# Mutating an antibody Fv against a PIN domain protein

The target is a PIN domain-containing protein from Gammaproteobacteria, and the sequence used here may be just one domain of it. The site is mostly helical and mixes acidic side chains with hydrophobic ones.

Target sequence: MQQLLVSDANIVIDLEAGNLLELFFKLPYQFITPDILFEEELKAQHTHLLKLGLVLYTLNEESMIYAFELKQKNDPTSLNDLFCLSLARQERCSLLTGDRALRKVAGVEAVQTNGTIWILE

Starting Fv: VH: EVKLVESGGGLVQPGGSLKLSCAASGIDLDEYGMSWVRQTPEKRLEWVAYISSYNDEKYYPDTVKGRFTISRDNAKNSLYLQMSSLRSEDTAMYYCARVLLTVKSLFVMDVWGAGTTVTVSS VL: DIQMTQSPSSLSASLGGKVTITCKASQDIFNVLAWYQHKPGKGPRLLIQYAGELQPDIPSRFTGSGSGRDYSFSISNLEPEDIAIYYCLQQLRGGTFGGGTQLEIK

Predicted starting complex, target first:
Amino acid sequence: MQQLLVSDANIVIDLEAGNLLELFFKLPYQFITPDILFEEELKAQHTHLLKLGLVLYTLNEESMIYAFELKQKNDPTSLNDLFCLSLARQERCSLLTGDRALRKVAGVEAVQTNGTIWILE
Amino acid sequence: EVKLVESGGGLVQPGGSLKLSCAASGIDLDEYGMSWVRQTPEKRLEWVAYISSYNDEKYYPDTVKGRFTISRDNAKNSLYLQMSSLRSEDTAMYYCARVLLTVKSLFVMDVWGAGTTVTVSS
Amino acid sequence: DIQMTQSPSSLSASLGGKVTITCKASQDIFNVLAWYQHKPGKGPRLLIQYAGELQPDIPSRFTGSGSGRDYSFSISNLEPEDIAIYYCLQQLRGGTFGGGTQLEIK
Repeated sequence: MQQLLVSDANIVIDLEAGNLLELFFKLPYQFITPDILFEEELKAQHTHLLKLGLVLYTLNEESMIYAFELKQKNDPTSLNDLFCLSLARQERCSLLTGDRALRKVAGVEAVQTNGTIWILE
Repeated sequence: EVKLVESGGGLVQPGGSLKLSCAASGIDLDEYGMSWVRQTPEKRLEWVAYISSYNDEKYYPDTVKGRFTISRDNAKNSLYLQMSSLRSEDTAMYYCARVLLTVKSLFVMDVWGAGTTVTVSS
Repeated sequence: DIQMTQSPSSLSASLGGKVTITCKASQDIFNVLAWYQHKPGKGPRLLIQYAGELQPDIPSRFTGSGSGRDYSFSISNLEPEDIAIYYCLQQLRGGTFGGGTQLEIK
């Protein structure tokens, strides 16, 4: 099953508001996200995502270093976004994002991206 | 108040096995990453196992990989370290610890137990 | 693997004095470094995270600083309860501790 990395809690929040969350997790993908991003942005109000099929992954040492090195080169990009990009590279999967700036950084780093509208078609 | 209490340490022969326990109170263990850290007789601290929150993803350094298994039982609010193929260099005080996982902290351990001693000696 | 070199291995100082302990990383660790205090019969106690952020309930006489590969930890106005082993920890992957520094009060 192809893995897609969820990089933005707002994707999940918008899907929940539209009652599309269960349908989203029935799509033929494994949705993953960094444990750091889940702890920072999702744990307080969205632990039910784990029961729906969201899988948490941990960045290894090389991936952590890579994200911090990217932060030095791409100062306006958030560290959470760079953790997502780095995990996508570590797991060799596509980064699911609607953020144009993150897609640009991902393009420079040769990490494949998909838009949120693409997945819902 | 958060409290962690280790138990199950003792004297064991090389090649033997031992299971350590860590009982938690004041927190729900499933909400946190947890670690085992050991202090050797030379007073070095070494991380030996980590288990992630919720999904129970497990990580080990090469020194113990394949010999140690971390697990938890959320119904008993307890963490375990199953040790096998024990060697003399595994002699240490073993601590369980709660891991904070934030952008600033990453893998910092903020709450620790008082430890349990494992001695591997022929 | 990131190596942490902590020095000195032991210190002796007078009450009311000041001591400084250093840790050097084998590569940049981006300030992702903690300092711990360890006393016999107890678990380690977190004092500082992210190189210089003091934990709640830790007195301000404990300080941390540094960047890149080079980090320092200082205790001013030494008190008898400060007798302990102190460790740095890099927090990027699984935790690599420095070798420890035994502090004694003479």

All structures and binding outcomes here are predictions drawn from modelled interfaces, not measurements. Binder residues are labelled VH or VL, and numbering runs sequentially along each chain instead of following an antibody scheme.

In the starting model, VH CDR-H3 reaches from target D35, I36 and E40 across to M64, F68, L79 and F83. CDR-H2 lies against target F38, L50, L56 and T58, while VL covers the helix running from target E61 to Q72. Each variant is compared with the parent sequence, meaning the best design up to that point.

## VH G33Y

With VH G33Y in CDR-H1, the modelled interface improves greatly. The glycine has no lasting contact with the target, whereas the tyrosine rests against target D35 and hydrogen bonds to both D35 and T58. Elsewhere, VL R93 picks up target T58 and VH L106 loses target F83.

In this setting, the ring plausibly fills empty space and brings a hydroxyl within reach of polar partners. The mutation joins the parent sequence.

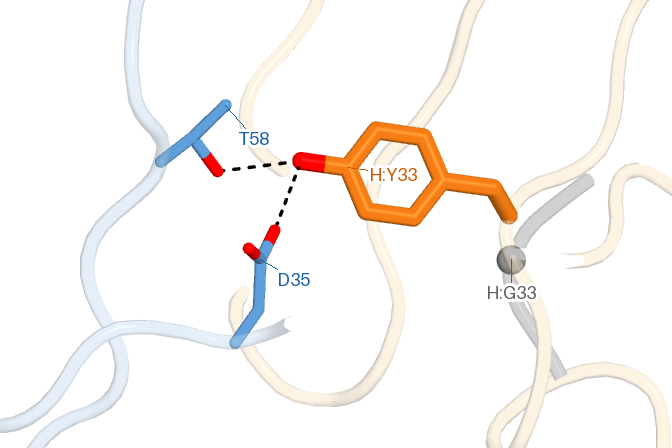
VH G33Y beside target D35 and T58, with the old side chain in gray, the new one in orange and target residues in blue. The close-ups each come from a single predicted structure, whose polar contacts are dashed; the description keeps to bonds found in a majority of the models.

## VH S52T

VH S52T, in CDR-H2, is predicted to be helpful. The serine makes no consistent contact, and the threonine only grazes target T58, while VH T102 gains packing against target E39. Threonine keeps the hydroxyl and adds a methyl branch, so it may act mostly by steadying the loop. It is carried forward.

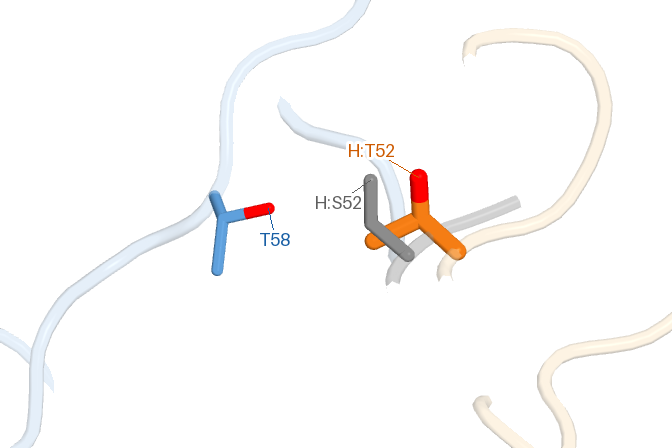
VH S52T with target T58.

## VH Y54H, V103W and L106F

Combining VH Y54H, V103W and L106F makes the Fv less likely to bind, by the model. In CDR-H2, histidine trades the tyrosine's contacts with target F38, K43 and L50 for target L56. In CDR-H3, tryptophan still engages target E40, L79 and F83, while phenylalanine keeps target I36 and M64 but loses F68.

Hydrogen bonds from VH E31 to target K43 and from VH N55 to target L56 also disappear. The bulkier CDR-H3 may shift the neighbouring loops, but no single mutation can be blamed. None is kept.

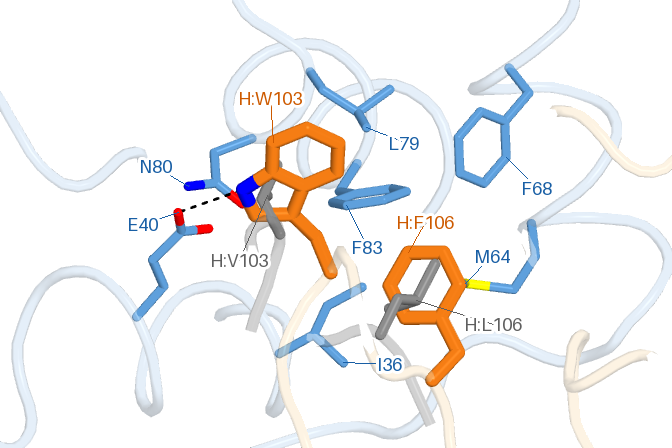
VH V103W and L106F among target I36, E40, M64, F68, L79, N80 and F83.

## VH N55T

VH N55T is predicted to be harmless, with no clear gain. This CDR-H2 asparagine hydrogen bonds to the backbone of target L56, which the shorter threonine merely brushes. The bond seems to be worth little, perhaps because water can replace it. The parent sequence keeps its asparagine.

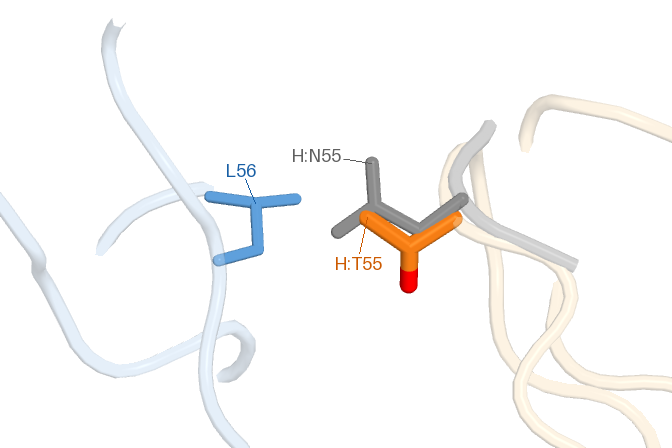
VH N55T next to target L56.

## VH D56G

The modelled interface holds level with VH D56G. Neither residue at this CDR-H2 position stays in contact with the target, which may explain why the charge is dispensable. Further off, VL R93 gains target N60 and VH T102 loses target E39. The mutation is not adopted.

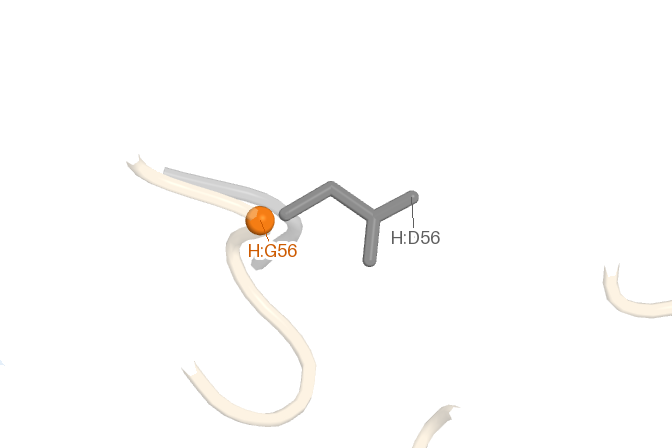
VH D56G, with no target residue near enough to draw.

## VH Y32N and Y59Q

Together, VH Y32N and Y59Q are predicted to be harmful. The first removes a faint CDR-H1 contact with target K43. The second reduces CDR-H2 packing against target T58 to a light touch. VH V103 gains packing with target E40, apparently without making up the difference. Either ring could matter, as a contact surface or as support for its loop, and both tyrosines stay.

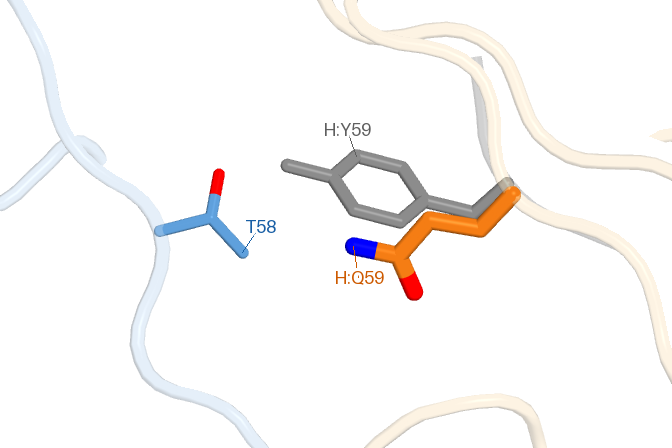
VH Y59Q alongside target T58.

## VH S53G and Y54E with VL D28Y

A variant carrying VH S53G, VH Y54E and VL D28Y is far less likely to bind, by the model. It cannot be placed reliably on the target, so only the old contacts offer clues. In the parent sequence, VH Y54 lies against target F38, K43 and L50, while VH S53 and VL D28 just reach target E39 and Q72, respectively.

Replacing an aromatic ring with a negative charge near an acidic surface is a plausible cause, and glycine may also loosen CDR-H2. These effects cannot be separated, and the variant is dropped.

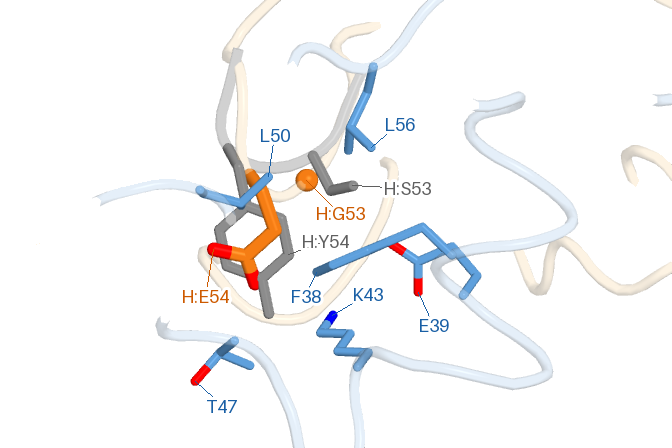
VH Y54E and S53G with target F38, E39, K43, T47, L50 and L56.

## VH N55T, T102S and F107R

When VH N55T, T102S and F107R arrive together, the modelled interface improves. VH T55 gives up the hydrogen bond to target L56. In CDR-H3, S102 only skims target I36 and E40, where threonine sits against E39 and E40, and R107 has less contact with target M64 than phenylalanine does.

The gains appear nearby: VH V103 now packs against target E40 and N80, and VH L106 against target F83. However, VH L106 loses target I36 and VL F30 loses target I65. CDR-H3 may be settling into a better position. Since N55T alone is neutral, the CDR-H3 pair is the likelier source, though neither is isolated. All three enter the parent sequence.

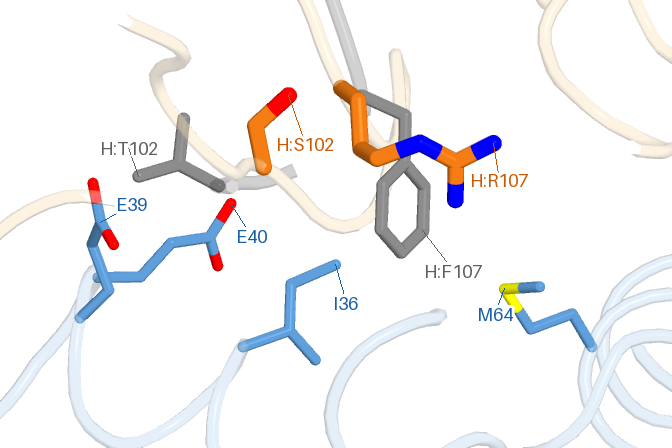
VH T102S and F107R near target I36, E39, E40 and M64.

## VL F30V, V32M and L92E

The set of VL F30V, V32M and L92E is predicted to be very harmful, and the model finds no dependable binding arrangement. In the parent sequence, all three positions press on target F68. VL F30 in CDR-L1 also meets target E69 and Q72, and VL L92 in CDR-L3 meets target I65.

Reshaping this hydrophobic cluster while adding a carboxylate probably spoils the fit, since burying a charge is costly. The mutations are discarded.

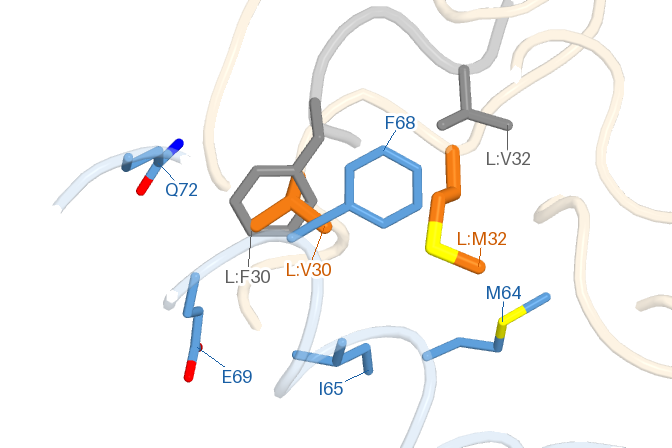
VL F30V and V32M facing target M64, I65, F68, E69 and Q72.

## VH L106F with VL D28S and L92V

The modelled interface deteriorates with VH L106F, VL D28S and VL L92V. The phenylalanine touches the same target residues as leucine: M64, F68 and F83. VL S28 loses a marginal contact with target Q72, and the shorter VL V92 keeps target I65 but no longer reaches F68.

Thinner coverage of target F68 could be responsible, although the phenylalanine may also fit less well. Gains elsewhere, including a hydrogen bond from VH Y33 to target T58, do not compensate. The parent sequence stands.

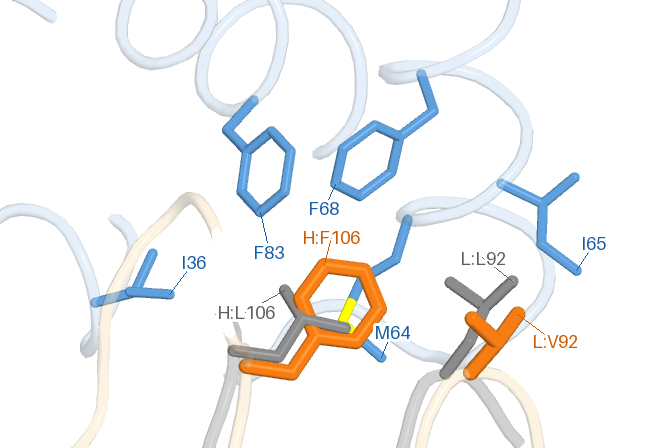
VH L106F and VL L92V with target I36, M64, I65, F68 and F83.

## VH L106G

On its own, VH L106G is predicted to be harmful. Leucine nestles against target M64, F68 and F83, whereas glycine scarcely reaches M64. VH V103 also loses target N80, though CDR-H1 gains contacts with target K43 and T58. Removing the side chain probably leaves a hydrophobic patch unfilled and makes the loop more flexible. Leucine stays.

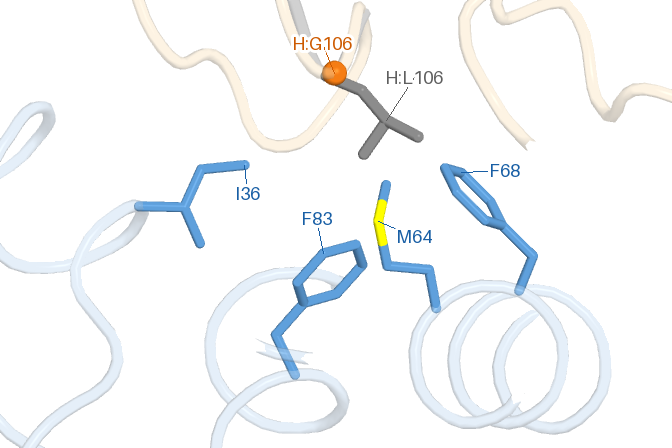
VH L106G and target I36, M64, F68 and F83.

## VH K58T and V108R

With VH K58T and V108R, the Fv is more likely to bind, by the model. Neither position, in CDR-H2 and CDR-H3 respectively, has a stable target contact before or after. What changes is a new hydrogen bond from VH S102 to target E40 and new packing of VL Y50 against target L79.

The effect looks indirect, perhaps through loop shape or the relocation of a positive charge. Both mutations are carried forward, with their separate shares unknown.

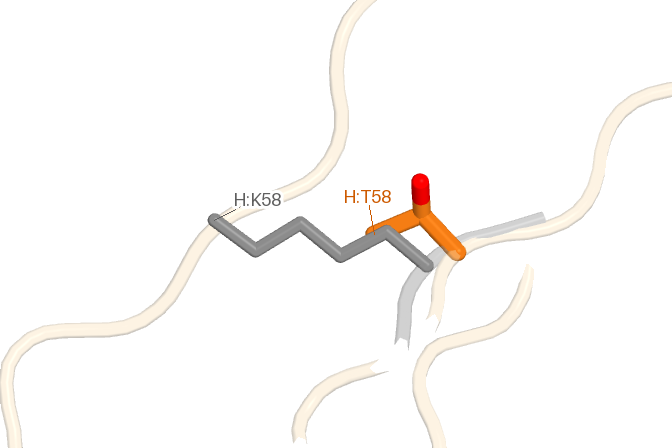
VH K58T, with no target residue within drawing range.

## VL R93Y

VL R93Y in CDR-L3 makes the modelled interface deteriorate. Arginine lies along target E61 and I65 and forms a salt bridge with E61. Tyrosine touches target N60 and E61 but cannot pair charges, which is a likely reason for the decline. VH S102 also exchanges its hydrogen bond to target E40 for simple packing. The arginine is retained.

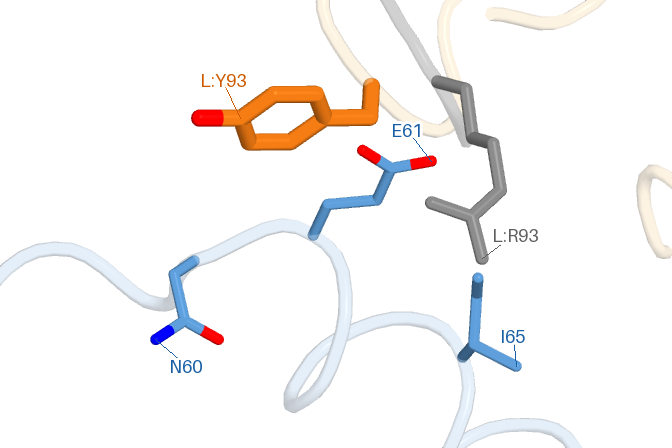
VL R93Y beside target N60, E61 and I65.

## VH L106I with VL F30V and Y50W

VH L106I, VL F30V and VL Y50W are predicted to be harmful as a group. Isoleucine preserves contact with target M64 and F68, and the CDR-L2 tryptophan preserves target F68 and L79. The smaller VL V30 holds target F68 but loses E69, and the bond from VH S102 to target E40 disappears.

With most partners unchanged, side-chain shape may matter beyond hydrophobicity alone. The variant is set aside.

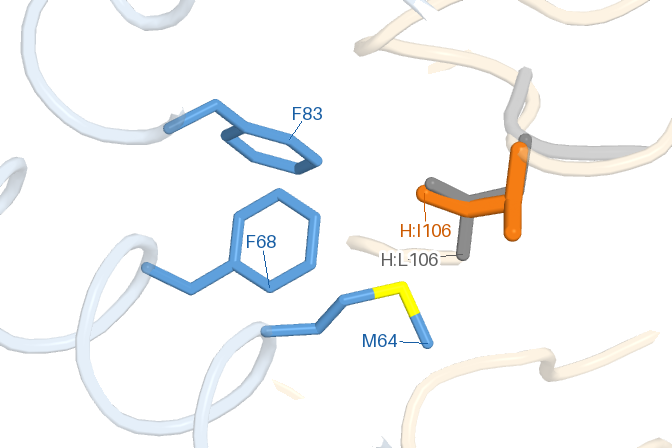
VH L106I against target M64, F68 and F83.

## VH Y33G

The reversion VH Y33G is predicted to be harmless, leaving the design about level. It removes the hydrogen bond and packing with target D35, while VL F30 regains target I65.

This is surprising given the large benefit of introducing the tyrosine, and the contacts do not fully explain it. The mutations adopted since may have made the interface less dependent on this position. With no gain from reverting, the parent sequence keeps VH Y33.

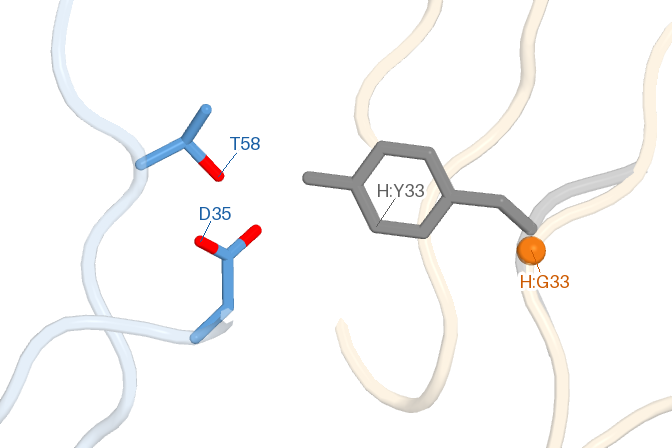
VH Y33G with target D35 and T58.

## VH L106H

By the model, VH L106H leaves the Fv less likely to bind. Histidine still meets target M64 and F68, but VH S102 loses its bond to target E40, VH V103 loses target N80, and VL Y50 loses target L79. VH Y54 does gain target F38. A polar ring probably suits this greasy patch less well than leucine and disturbs its neighbours. The mutation is not kept.

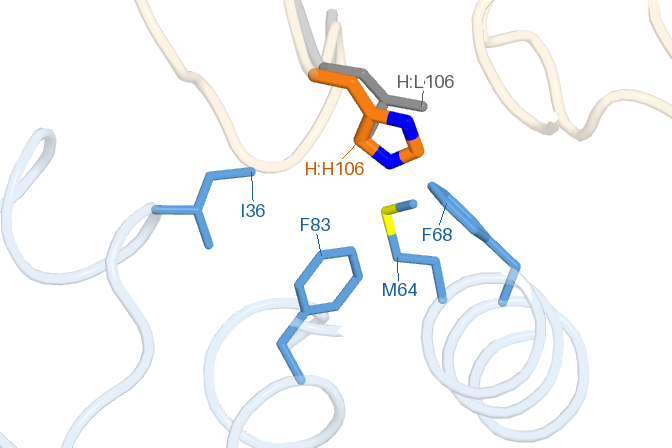
VH L106H among target I36, M64, F68 and F83.

## VH Y54F with VL Y50S and L92W

Under VH Y54F, VL Y50S and VL L92W, the modelled interface deteriorates. VH F54 adds target F38 and K43 to the tyrosine's partners, L50 and L56, and VL W92 keeps target I65 and F68. VL S50, however, loses both target F68 and L79. VL F30 also parts from target E69, and VH S102 no longer hydrogen bonds to target E40.

The missing VL Y50 ring is a reasonable suspect, though crowding by tryptophan is possible too. The parent sequence is unchanged.

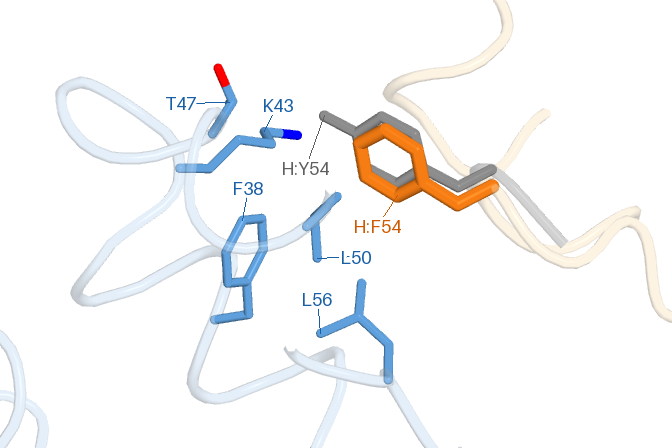
VH Y54F with target F38, K43, T47, L50 and L56.

## The final design and what the target wants

The best design carries VH G33Y, S52T, N55T, K58T, T102S, F107R and V108R, with VL unchanged. Its interface is modelled with confidence, and it is predicted to be far more likely to bind than the starting Fv.

Final Fv: VH: EVKLVESGGGLVQPGGSLKLSCAASGIDLDEYYMSWVRQTPEKRLEWVAYITSYTDETYYPDTVKGRFTISRDNAKNSLYLQMSSLRSEDTAMYYCARVLLSVKSLRRMDVWGAGTTVTVSS VL: DIQMTQSPSSLSASLGGKVTITCKASQDIFNVLAWYQHKPGKGPRLLIQYAGELQPDIPSRFTGSGSGRDYSFSISNLEPEDIAIYYCLQQLRGGTFGGGTQLEIK

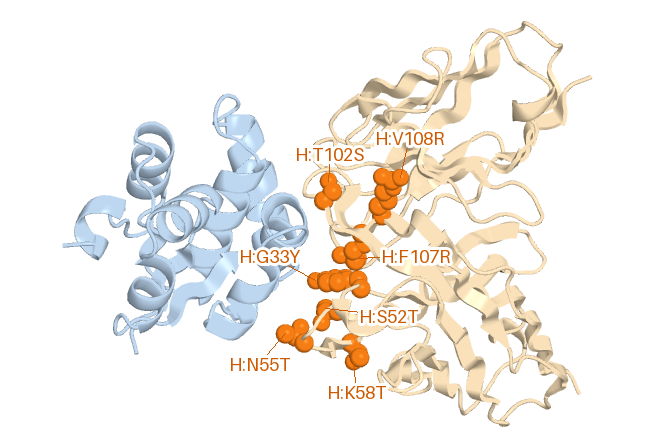
The whole final complex, with the target in pale blue, the binder in pale orange and side chains that differ from the start as orange spheres.

The predictions favor a hydrophobic enclosure around target F68, built from VH L106 and VL F30, V32, Y50 and L92. Leucine at VH 106 is preferred to glycine or histidine. The evidence against phenylalanine or isoleucine there, like that for each of those VL residues, comes only from combined mutations. Beside this cluster, the model favors arginine at VL 93, paired with target E61.

In CDR-H3, the favored design has aliphatic VH L101 and V103 covering target I36, with V103 extending to target L79 and F83, and small, polar VH S102 bonding to target E40. An aromatic VH 54 appears to suit target L50 and L56. Tyrosine at VH 33 engages target D35, helping the starting design greatly but mattering little in the final one. Positions with little or no direct contact are also worth varying, since they may help seat the loops.

The predictions argue against trimming the side chains around target F68, putting polar or acidic groups on the hydrophobic patches, and giving up the salt bridge to target E61.